Tuning a helical minibinder against a DUF35 domain-containing protein

A phenylalanine on one of the target's strands is the landmark of this site, with several side chains of the starting binder gathered around it. The target is a DUF35 domain-containing protein, possibly just one domain of it, and the binder has 65 residues in three helices. The structures and binding outcomes here are all predictions, with no measured affinities behind them.

Target sequence: MSKASEIVRVTGIPFTAAYAWSVGIPMEKFIQALAKKKLLASKCPGCGYTYTPPRNRCGKCSARIEDKDMVELSGKGTLLSYTAAHVELDGAGNWKDLAGPKLIGAIQLEGADSTVFMPLDKVEEKALKAGMKVEVVWNDTTKGELADLKAFKPVKGN

Starting binder: GSFKKEMKKLLRIFYKFLREKGASEEELQFLANIFLFFYSKSKDDDSSAFEFFIEEAIDFVRQFQ

Modelled complex:
Amino acid sequence: MSKASEIVRVTGIPFTAAYAWSVGIPMEKFIQALAKKKLLASKCPGCGYTYTPPRNRCGKCSARIEDKDMVELSGKGTLLSYTAAHVELDGAGNWKDLAGPKLIGAIQLEGADSTVFMPLDKVEEKALKAGMKVEVVWNDTTKGELADLKAFKPVKGN
Amino acid sequence: GSFKKEMKKLLRIFYKFLREKGASEEELQFLANIFLFFYSKSKDDDSSAFEFFIEEAIDFVRQFQ
Repeated sequence: MSKASEIVRVTGIPFTAAYAWSVGIPMEKFIQALAKKKLLASKCPGCGYTYTPPRNRCGKCSARIEDKDMVELSGKGTLLSYTAAHVELDGAGNWKDLAGPKLIGAIQLEGADSTVFMPLDKVEEKALKAGMKVEVVWNDTTKGELADLKAFKPVKGN
Repeated sequence: GSFKKEMKKLLRIFYKFLREKGASEEELQFLANIFLFFYSKSKDDDSSAFEFFIEEAIDFVRQFQ
């Protein structure tokens, strides 16, 4: 089976009504905490698996996760992997080619089990290594927006 | 190539679906970063990059169920 045939088969499977997307209170709390330069996660009361951004349902054991199960993260993490992106997306999923690369990292934050995918800053690609310690870069003024969380950068002494 | 064309089509369909279900601009920005990571990380197997993106996107969407 060719790669094109494989891709078409996967793309022909619609996302079902069983996945109902709702405006999540956990995401709102996550964004509001950014105004105070705080990163929230949710810790499953059933199995302990910890998500950032926070969730109201555990993907491991299906337990409900409530506001009392929210925890704050330090803002430090480990760079699991990285890449240079030469495209970006607008809010409708349309591509825009970039003249120069934008670095994106897969990061596991301290205290969380899930992975976030965020821009990397203050580092050139050749200096990146999987396993590096990274820390959050905030905008100087935060407004309670996702953009408050600007990027991650390597910590000194890697 | 045809993989890139198919990915562009799928992204627009997926984003339209998520907006119809109430996804916010912030939620879609997180999905954009997931896509950009896996698409850009793919070097020799574009179908694997798409499979990883779909798995991460489904997992991300489930946080709002």

That landmark is the target's Phe117, which lies against the binder's second and third helices. Changes always refer to binder residues. Each round is compared with the working design, the best so far, which is initially the starting binder.

Round 1 tries Leu31Phe and Phe60Tyr. Leu31 has no steady contact with the target, while Phe60 rests on the target's Trp21. Predicted affinity is about the same, so neither change is kept. The pose shifts, but Phe31 still finds no partner and Tyr60 still meets Trp21, suggesting there is room for a hydroxyl in this arrangement.

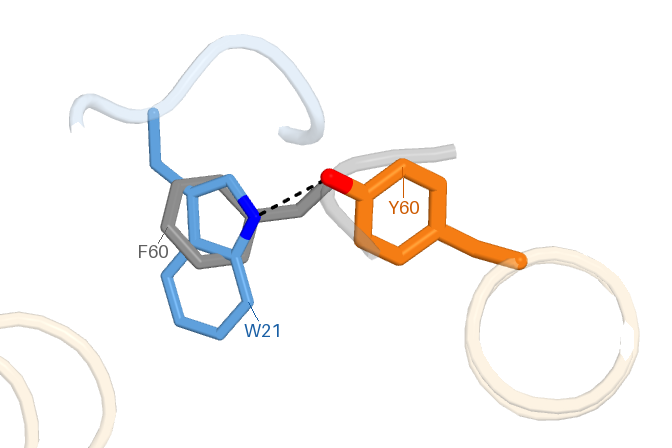
Phe60Tyr beside target Trp21, with the old binder laid onto the new pose; in the close-ups, old side chains are gray, new ones orange and target residues blue. Dashes in these pictures mark polar contacts in a single prediction; a bond that most other predictions lack is treated as absent in the text.

Round 2 pairs Gly22Asp, at a loop residue that grazes the target's Trp21 and Val23, with Ile34Leu, at one lying against its Phe117. The pair is predicted to weaken binding. Leu34 keeps its contact, but Asp22 has no steady partner, and the pose moves, taking the binder's Leu18, Val61 and Phe64 off Trp21. Losing a flexible glycine could be responsible, as could the reshaped side chain at 34.

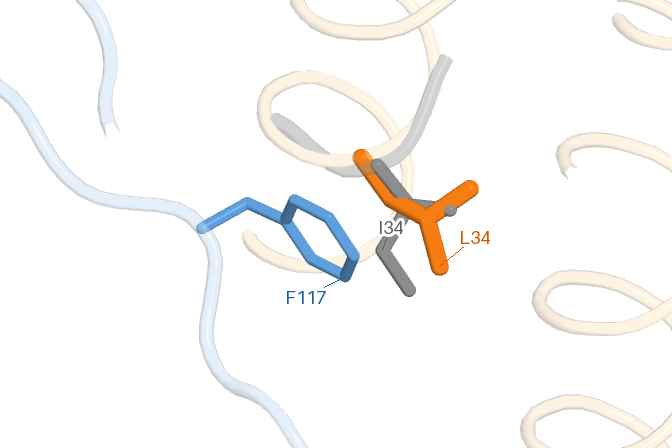
Ile34Leu next to target Phe117.

In round 3 the changes are Leu18Gln and Phe37His. Leu18 touches the target's Trp21, and Phe37 sits on a strand surface formed by its Ser81, Tyr82, Thr83, Ile104, Gly105, Ala106 and Phe117. Predicted affinity is much lower. Gln18 hydrogen-bonds to Trp21 and His37 to Ser81, but His37 no longer reaches Ile104 or Gly105, and the binder's Lys41 loses its own bond to Ser81. The new hydrogen bonds probably cannot repay the cost of burying polar groups where hydrophobic ones were.

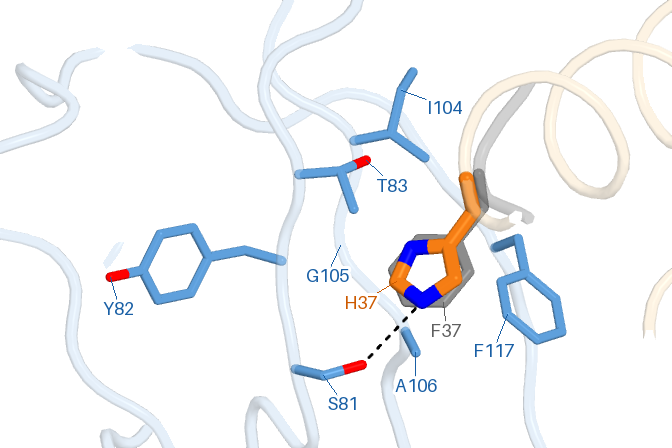
Phe37His among target Ser81, Tyr82, Thr83, Ile104, Gly105, Ala106 and Phe117.

Round 4 brings Asp46Leu, in a loop with no lasting target contact, and Glu56Asp, which shortens a side chain leaning on the target's Phe117. Binding is predicted to weaken sharply. The variant has no reliable pose, so there are no contacts to explain why.

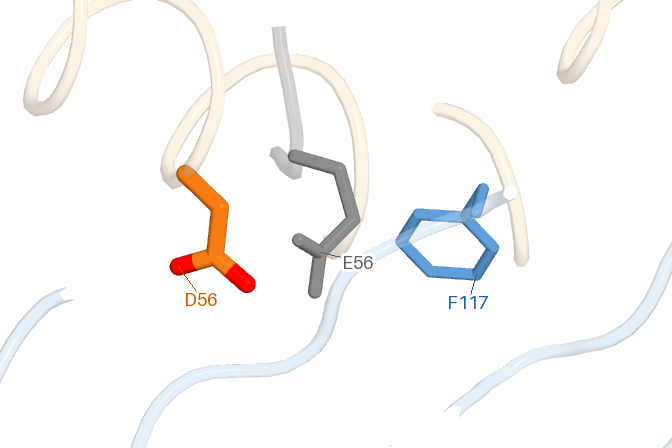
Glu56Asp near target Phe117, with the variant laid onto the earlier design's pose.

Round 5 repeats Glu56Asp, now with Gln63Ile at a residue touching the target's Arg55. This leaves predicted affinity essentially unchanged, and the working design stays. Asp56 still meets Phe117, and Ile63 adds the target's Met27 and Pro53, while some packing on its Phe15 and Trp21 goes. Since Asp56 is tolerated here, suspicion for round 4 falls on Asp46Leu, perhaps through an effect on the binder's own loop.

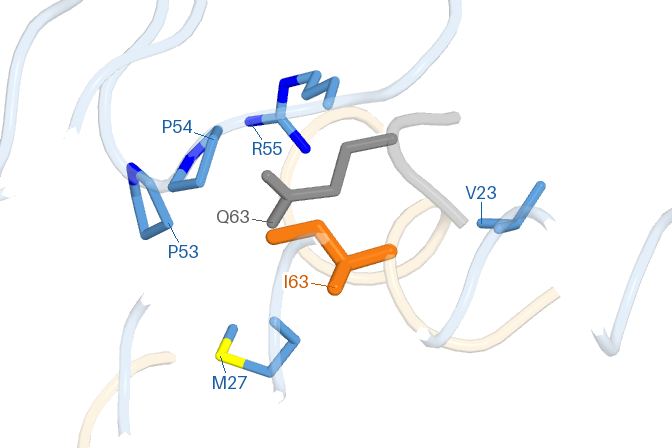
Gln63Ile with target Val23, Met27, Pro53, Pro54 and Arg55.

Round 6 combines Tyr15Glu and Leu31Pro. Tyr15 covers the target's Gly91, Ala92 and Gly93, whereas Leu31 has no regular partner. Predicted affinity falls a long way. The pose shifts, Glu15 only skims Ala92 and Gly93, and Pro31 makes no steady contact. A flat ring has been removed and a helix-breaking proline placed within the second helix, and either could account for the drop.

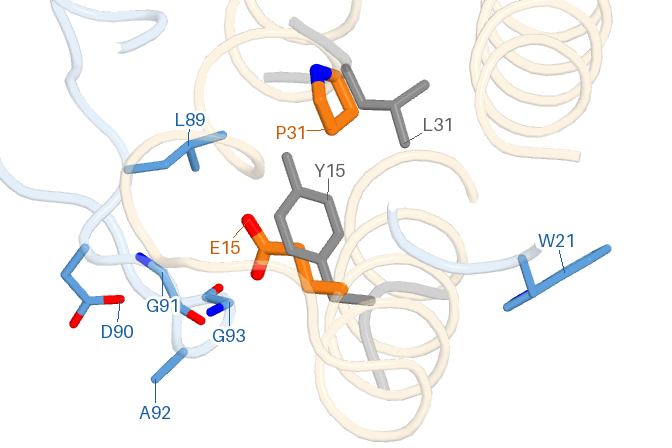
Tyr15Glu and Leu31Pro, shown with target Trp21 and the stretch from Leu89 to Gly93.

Round 7 tests Asp59Gln and Phe64Val. Asp59 forms a salt bridge with the target's Arg55, and Phe64 lies against its Trp21, Gly24 and Met27, with a backbone hydrogen bond to its Ser22. The variant is predicted to bind more weakly. Both replacements only brush the target. Neutral glutamine cannot make the salt bridge and valine has less reach than phenylalanine, so there are two plausible causes.

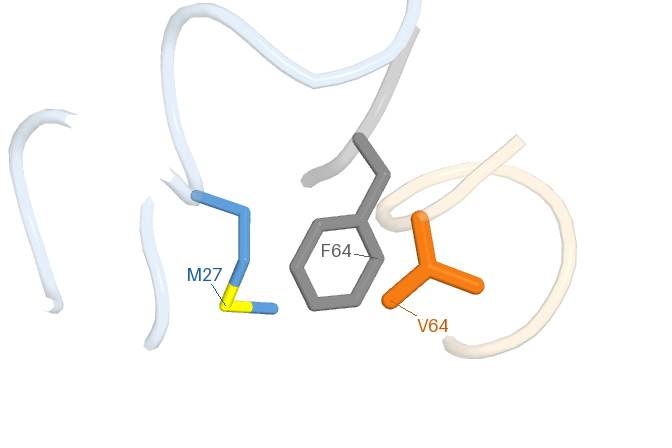
Phe64Val near target Met27, with the old binder laid onto the new pose.

Round 8 makes Lys41Thr and Glu56Met. Lys41 hydrogen-bonds to the target's Ser81 and the backbone of its Tyr82 while resting on its Thr83, and Glu56 contacts its Phe117. Predicted affinity is lower. In a shifted pose, Met56 stays on Phe117, but Thr41 retains only the Thr83 contact. Threonine is probably too short to reach the oxygens that lysine's amino group bonds to.

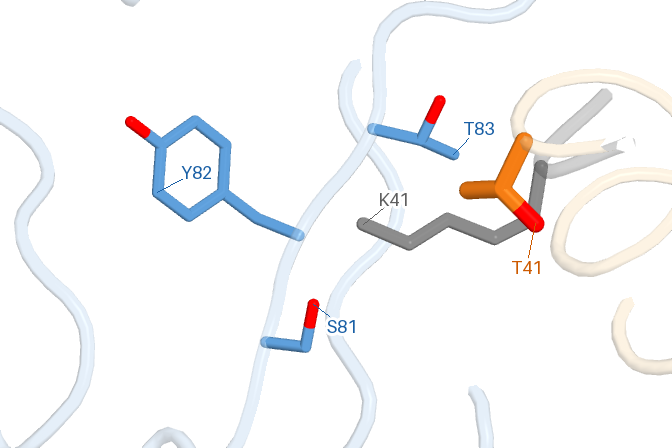
Lys41Thr beside target Ser81, Tyr82 and Thr83.

Round 9 introduces Lys8Arg and Glu26Asp. Lys8 lies on the target's Trp95, and Glu26 touches its Ile31 and Leu146. Together they are predicted to strengthen binding, and both enter the working design. Arg8 stays on Trp95, where its flat, charged end may suit the aromatic ring. Asp26 contacts the target's Leu146 and Ala147 and hydrogen-bonds to the Ala147 backbone, which may offset sitting near the like charge of the target's Glu145. Neither change is tested alone, so they share the credit.

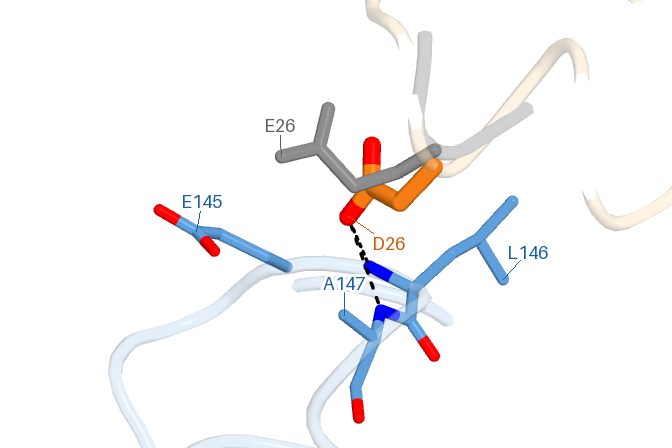
Glu26Asp with target Glu145, Leu146 and Ala147, the old binder laid onto the new pose.

Round 10 applies Leu10Tyr and Phe64Val. In the new working design, Leu10 touches the target's Ala4 and Ile7, and Phe64 touches its Trp21. Predicted affinity hardly moves, and neither change is adopted. Tyr10 just reaches the target's Val8, and Val64 grazes its Met27. The ring at 64 seems dispensable here, which hints that the lost salt bridge mattered more in round 7, although the background differs.

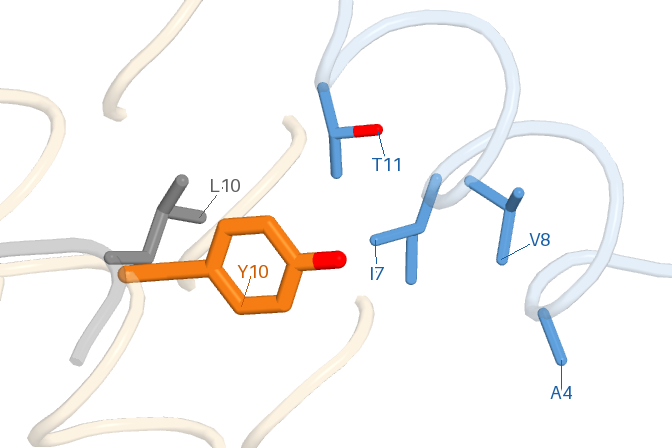
Leu10Tyr alongside target Ala4, Ile7, Val8 and Thr11.

Round 11 changes the residue on the strand surface and the partner of the target's Arg55, with Phe37Met and Asp59Asn. A large loss of affinity is predicted. Met37 touches the same target residues as the ring did, while Asn59 barely reaches Arg55. The missing charge is one likely cause, but a flexible methionine may also fill the surface less well than a rigid ring, even with the same neighbors.

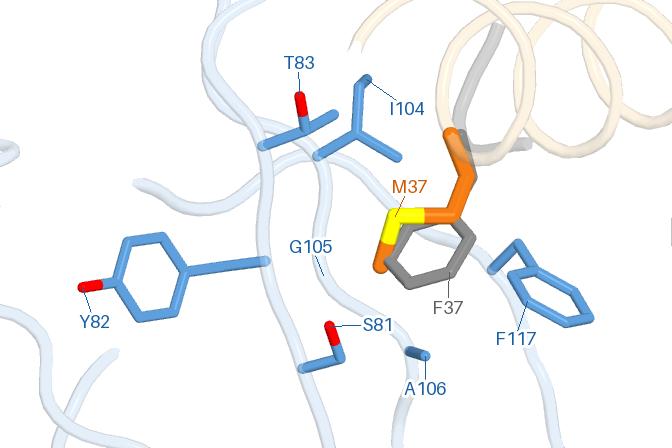
Phe37Met against target Ser81 to Thr83, Ile104 to Ala106, and Phe117.

Round 12 adds hydroxyls through Phe30Tyr and Phe38Tyr. Phe30 nestles against the target's Pro53, Met118 and Leu146, and Phe38 against its Phe117. Binding is predicted to be about as strong as before, so the working design stands. Tyr38 keeps its contact, while Tyr30 gives up Pro53 and gains packing and a hydrogen bond with Phe117, the latter to its backbone. That bond may merely repay the cost of taking the hydroxyl out of water.

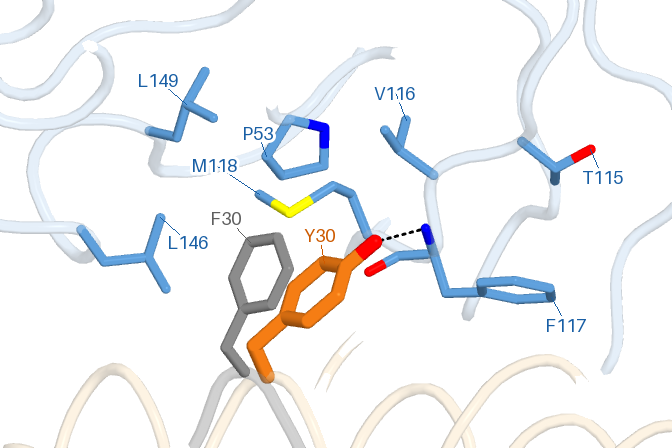
Phe30Tyr with target Pro53, Phe117, Met118, Leu146 and nearby residues.

Round 13 tries Phe60Met and Arg62Gln, whose original side chains touch the target's Met27 and Ile13, respectively. Predicted affinity goes down. Neither replacement holds a steady contact, so the third helix has probably lost useful packing at one or both positions.

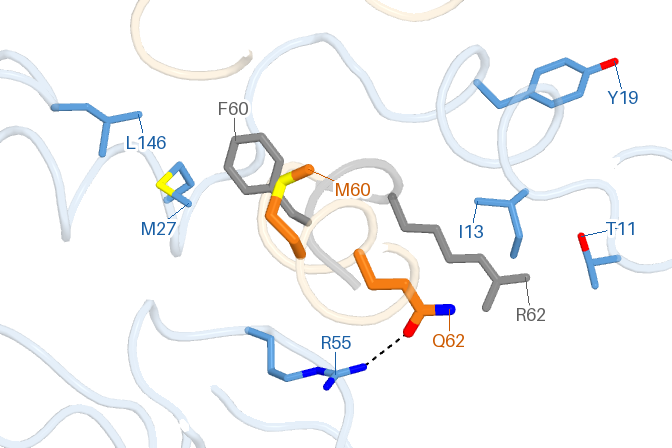
Arg62Gln and Phe60Met, with target residues including Ile13, Met27 and Leu146.

Round 14 joins Leu11Phe with Gln29Glu. Leu11 rests on the target's Leu89, and Gln29 only just reaches its Lys102. Predicted affinity is higher, and both changes are carried forward. Phe11 spans Leu89 and the target's Trp95, Glu29 forms a salt bridge with Lys102, and the binder's Arg8 gains a backbone hydrogen bond with Trp95. Broader hydrophobic coverage and a complementary charge could each contribute.

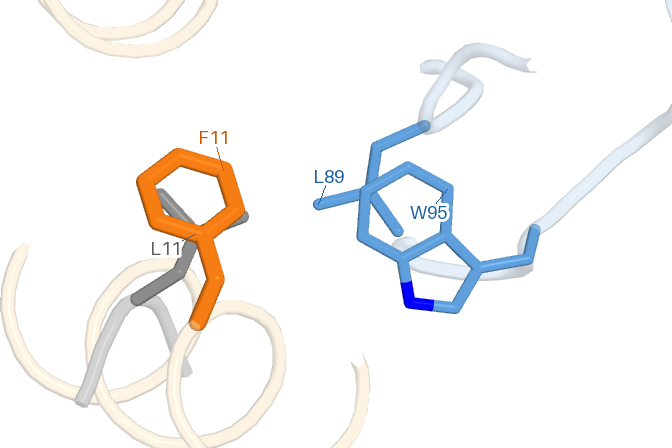
Leu11Phe beside target Leu89 and Trp95.

Round 15 combines Phe30Tyr and Phe60Tyr. Phe30 still contacts the target's Pro53, Met118 and Leu146, while Phe60 now touches its Met27 and Leu146. The pair is predicted to weaken binding greatly. Tyr30 again bonds to the target's Phe117 backbone, but the pose shifts and Tyr60 moves over to its Trp21 and Val23. Each change appeared in an earlier neutral pair, so this hydrophobic region may be unable to take both hydroxyls, or the updated design may be less forgiving.

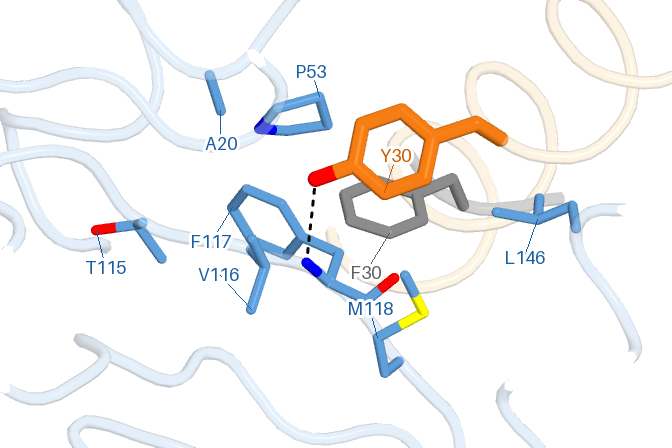
Phe30Tyr with target residues including Pro53, Phe117, Met118 and Leu146.

Round 16 puts Phe30Tyr with Asn33Leu. Phe30 has the same neighbors as before, and Asn33 hydrogen-bonds to the target's Lys102 and touches its Pro119. Weaker binding is predicted. Tyr30 makes its bond to the target's Phe117 backbone, and Leu33 lies against its Met118 and Pro119 but cannot bond to Lys102. Losing that polar partner may hurt, though the tyrosine could too.

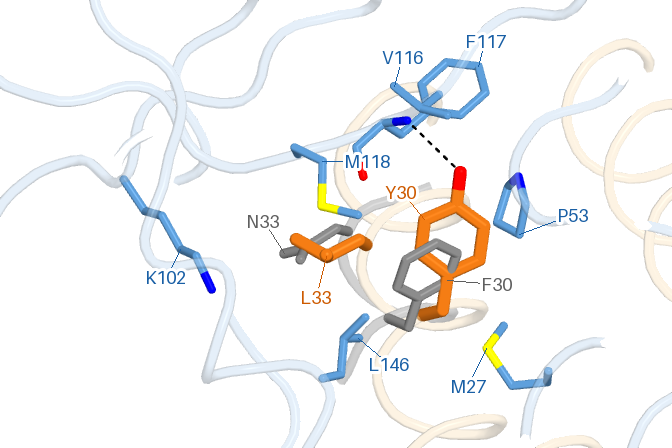
Phe30Tyr and Asn33Leu among target Met27, Pro53, Lys102, Phe117, Met118 and Leu146.

Round 17 takes Phe30Tyr, at that same hydrophobic patch, with Glu6Leu, at a residue lacking any steady target contact. Predicted affinity is lower. Leu6 finds no partner, and Tyr30 again bonds to the target's Phe117 backbone. The pose shifts, and the binder's Arg8 and Phe11 lose their hydrogen bond and packing, respectively, with the target's Trp95. Either change could be behind this, but tyrosine at 30 has brought no predicted gain in any pairing.

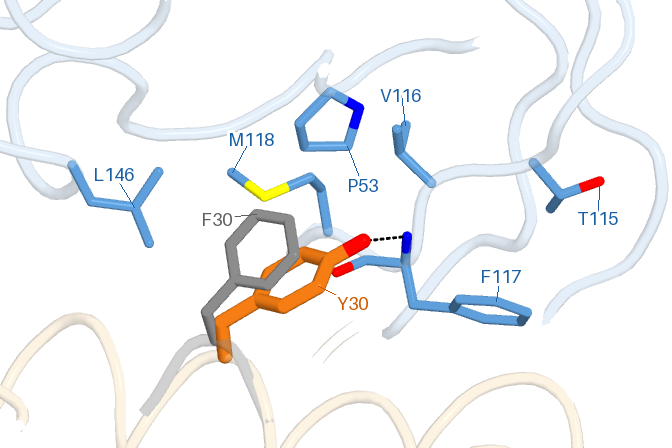
Phe30Tyr near target Pro53, Thr115 to Met118, and Leu146.

Round 18 shrinks two neighbors with Glu29Asp and Phe30Leu. Glu29 pairs with the target's Lys102, and Phe30 spans its Pro53, Met118 and Leu146. Predicted affinity drops steeply. Asp29 loses the salt bridge, Leu30 keeps only Leu146, and some first-helix contacts with the target's Trp95 go too. Both replacements appear too short, even though they preserve charge or hydrophobic character.

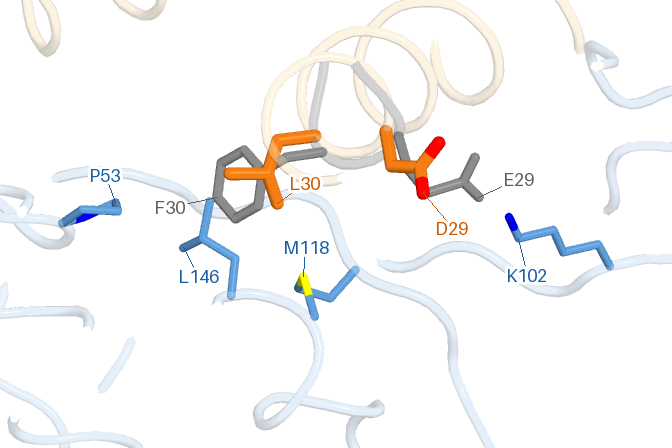
Phe30Leu and Glu29Asp with target Pro53, Lys102, Met118 and Leu146.

Round 19 uses Asn33Trp and Lys41Leu. Asn33 hydrogen-bonds to the target's Lys102, and Lys41 to its Ser81 and Tyr82 backbone. The variant is predicted to bind far more weakly. In a shifted pose, Trp33 spreads over the target's Lys102, Ile104, Phe117 and Pro119, and Leu41 touches only its Thr83. The hydrogen bonds from both positions are gone, and added bulk apparently does not replace them.

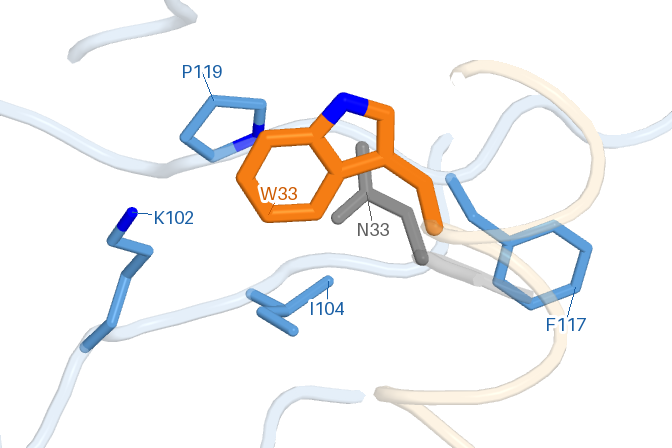
Asn33Trp against target Lys102, Ile104, Phe117 and Pro119.

The best design overall is the one from round 14, carrying Lys8Arg, Leu11Phe, Glu26Asp and Gln29Glu. Its predicted affinity is much higher than that of the starting binder, and its interface is modelled with confidence.

Final binder: GSFKKEMRKLFRIFYKFLREKGASEDELEFLANIFLFFYSKSKDDDSSAFEFFIEEAIDFVRQFQ

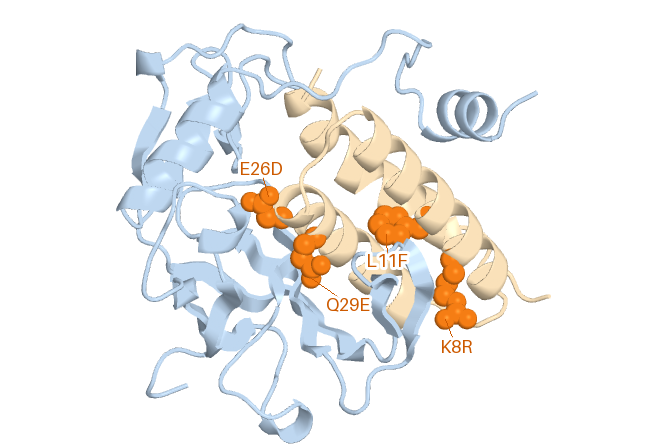
The whole final complex, with the target pale blue, the binder pale orange and the side chains that differ from the start as orange spheres.

Bearing in mind that every change came in a pair, the predictions favor a binder that covers this target's hydrophobic patches with aromatic rings. That means Phe37 on the strand surface beside the target's Phe117, Phe30 against its Pro53, Met118 and Leu146, and Phe60 near its Met27. On the first helix, they favor Arg8 and Phe11 at the target's Trp95, with Tyr15 over the adjoining loop.

Around those rings, the predictions favor polar side chains of the right charge and length: Glu29 and Asn33 for the target's Lys102, Lys41 for its Ser81 and Tyr82 backbone, Asp59 for its Arg55, and Asp26 for its Ala147 backbone. Binder positions 38, 56, 63 and 64 look more tolerant, at least in some pairings. The things to avoid are smaller side chains at 29, 30 or 37, a neutral residue at 59, hydrophobic replacements at 33 or 41, tyrosines at both 30 and 60, and proline within the second helix. Even loop residues with little target contact, such as the binder's Gly22 and Asp46, seem better left alone.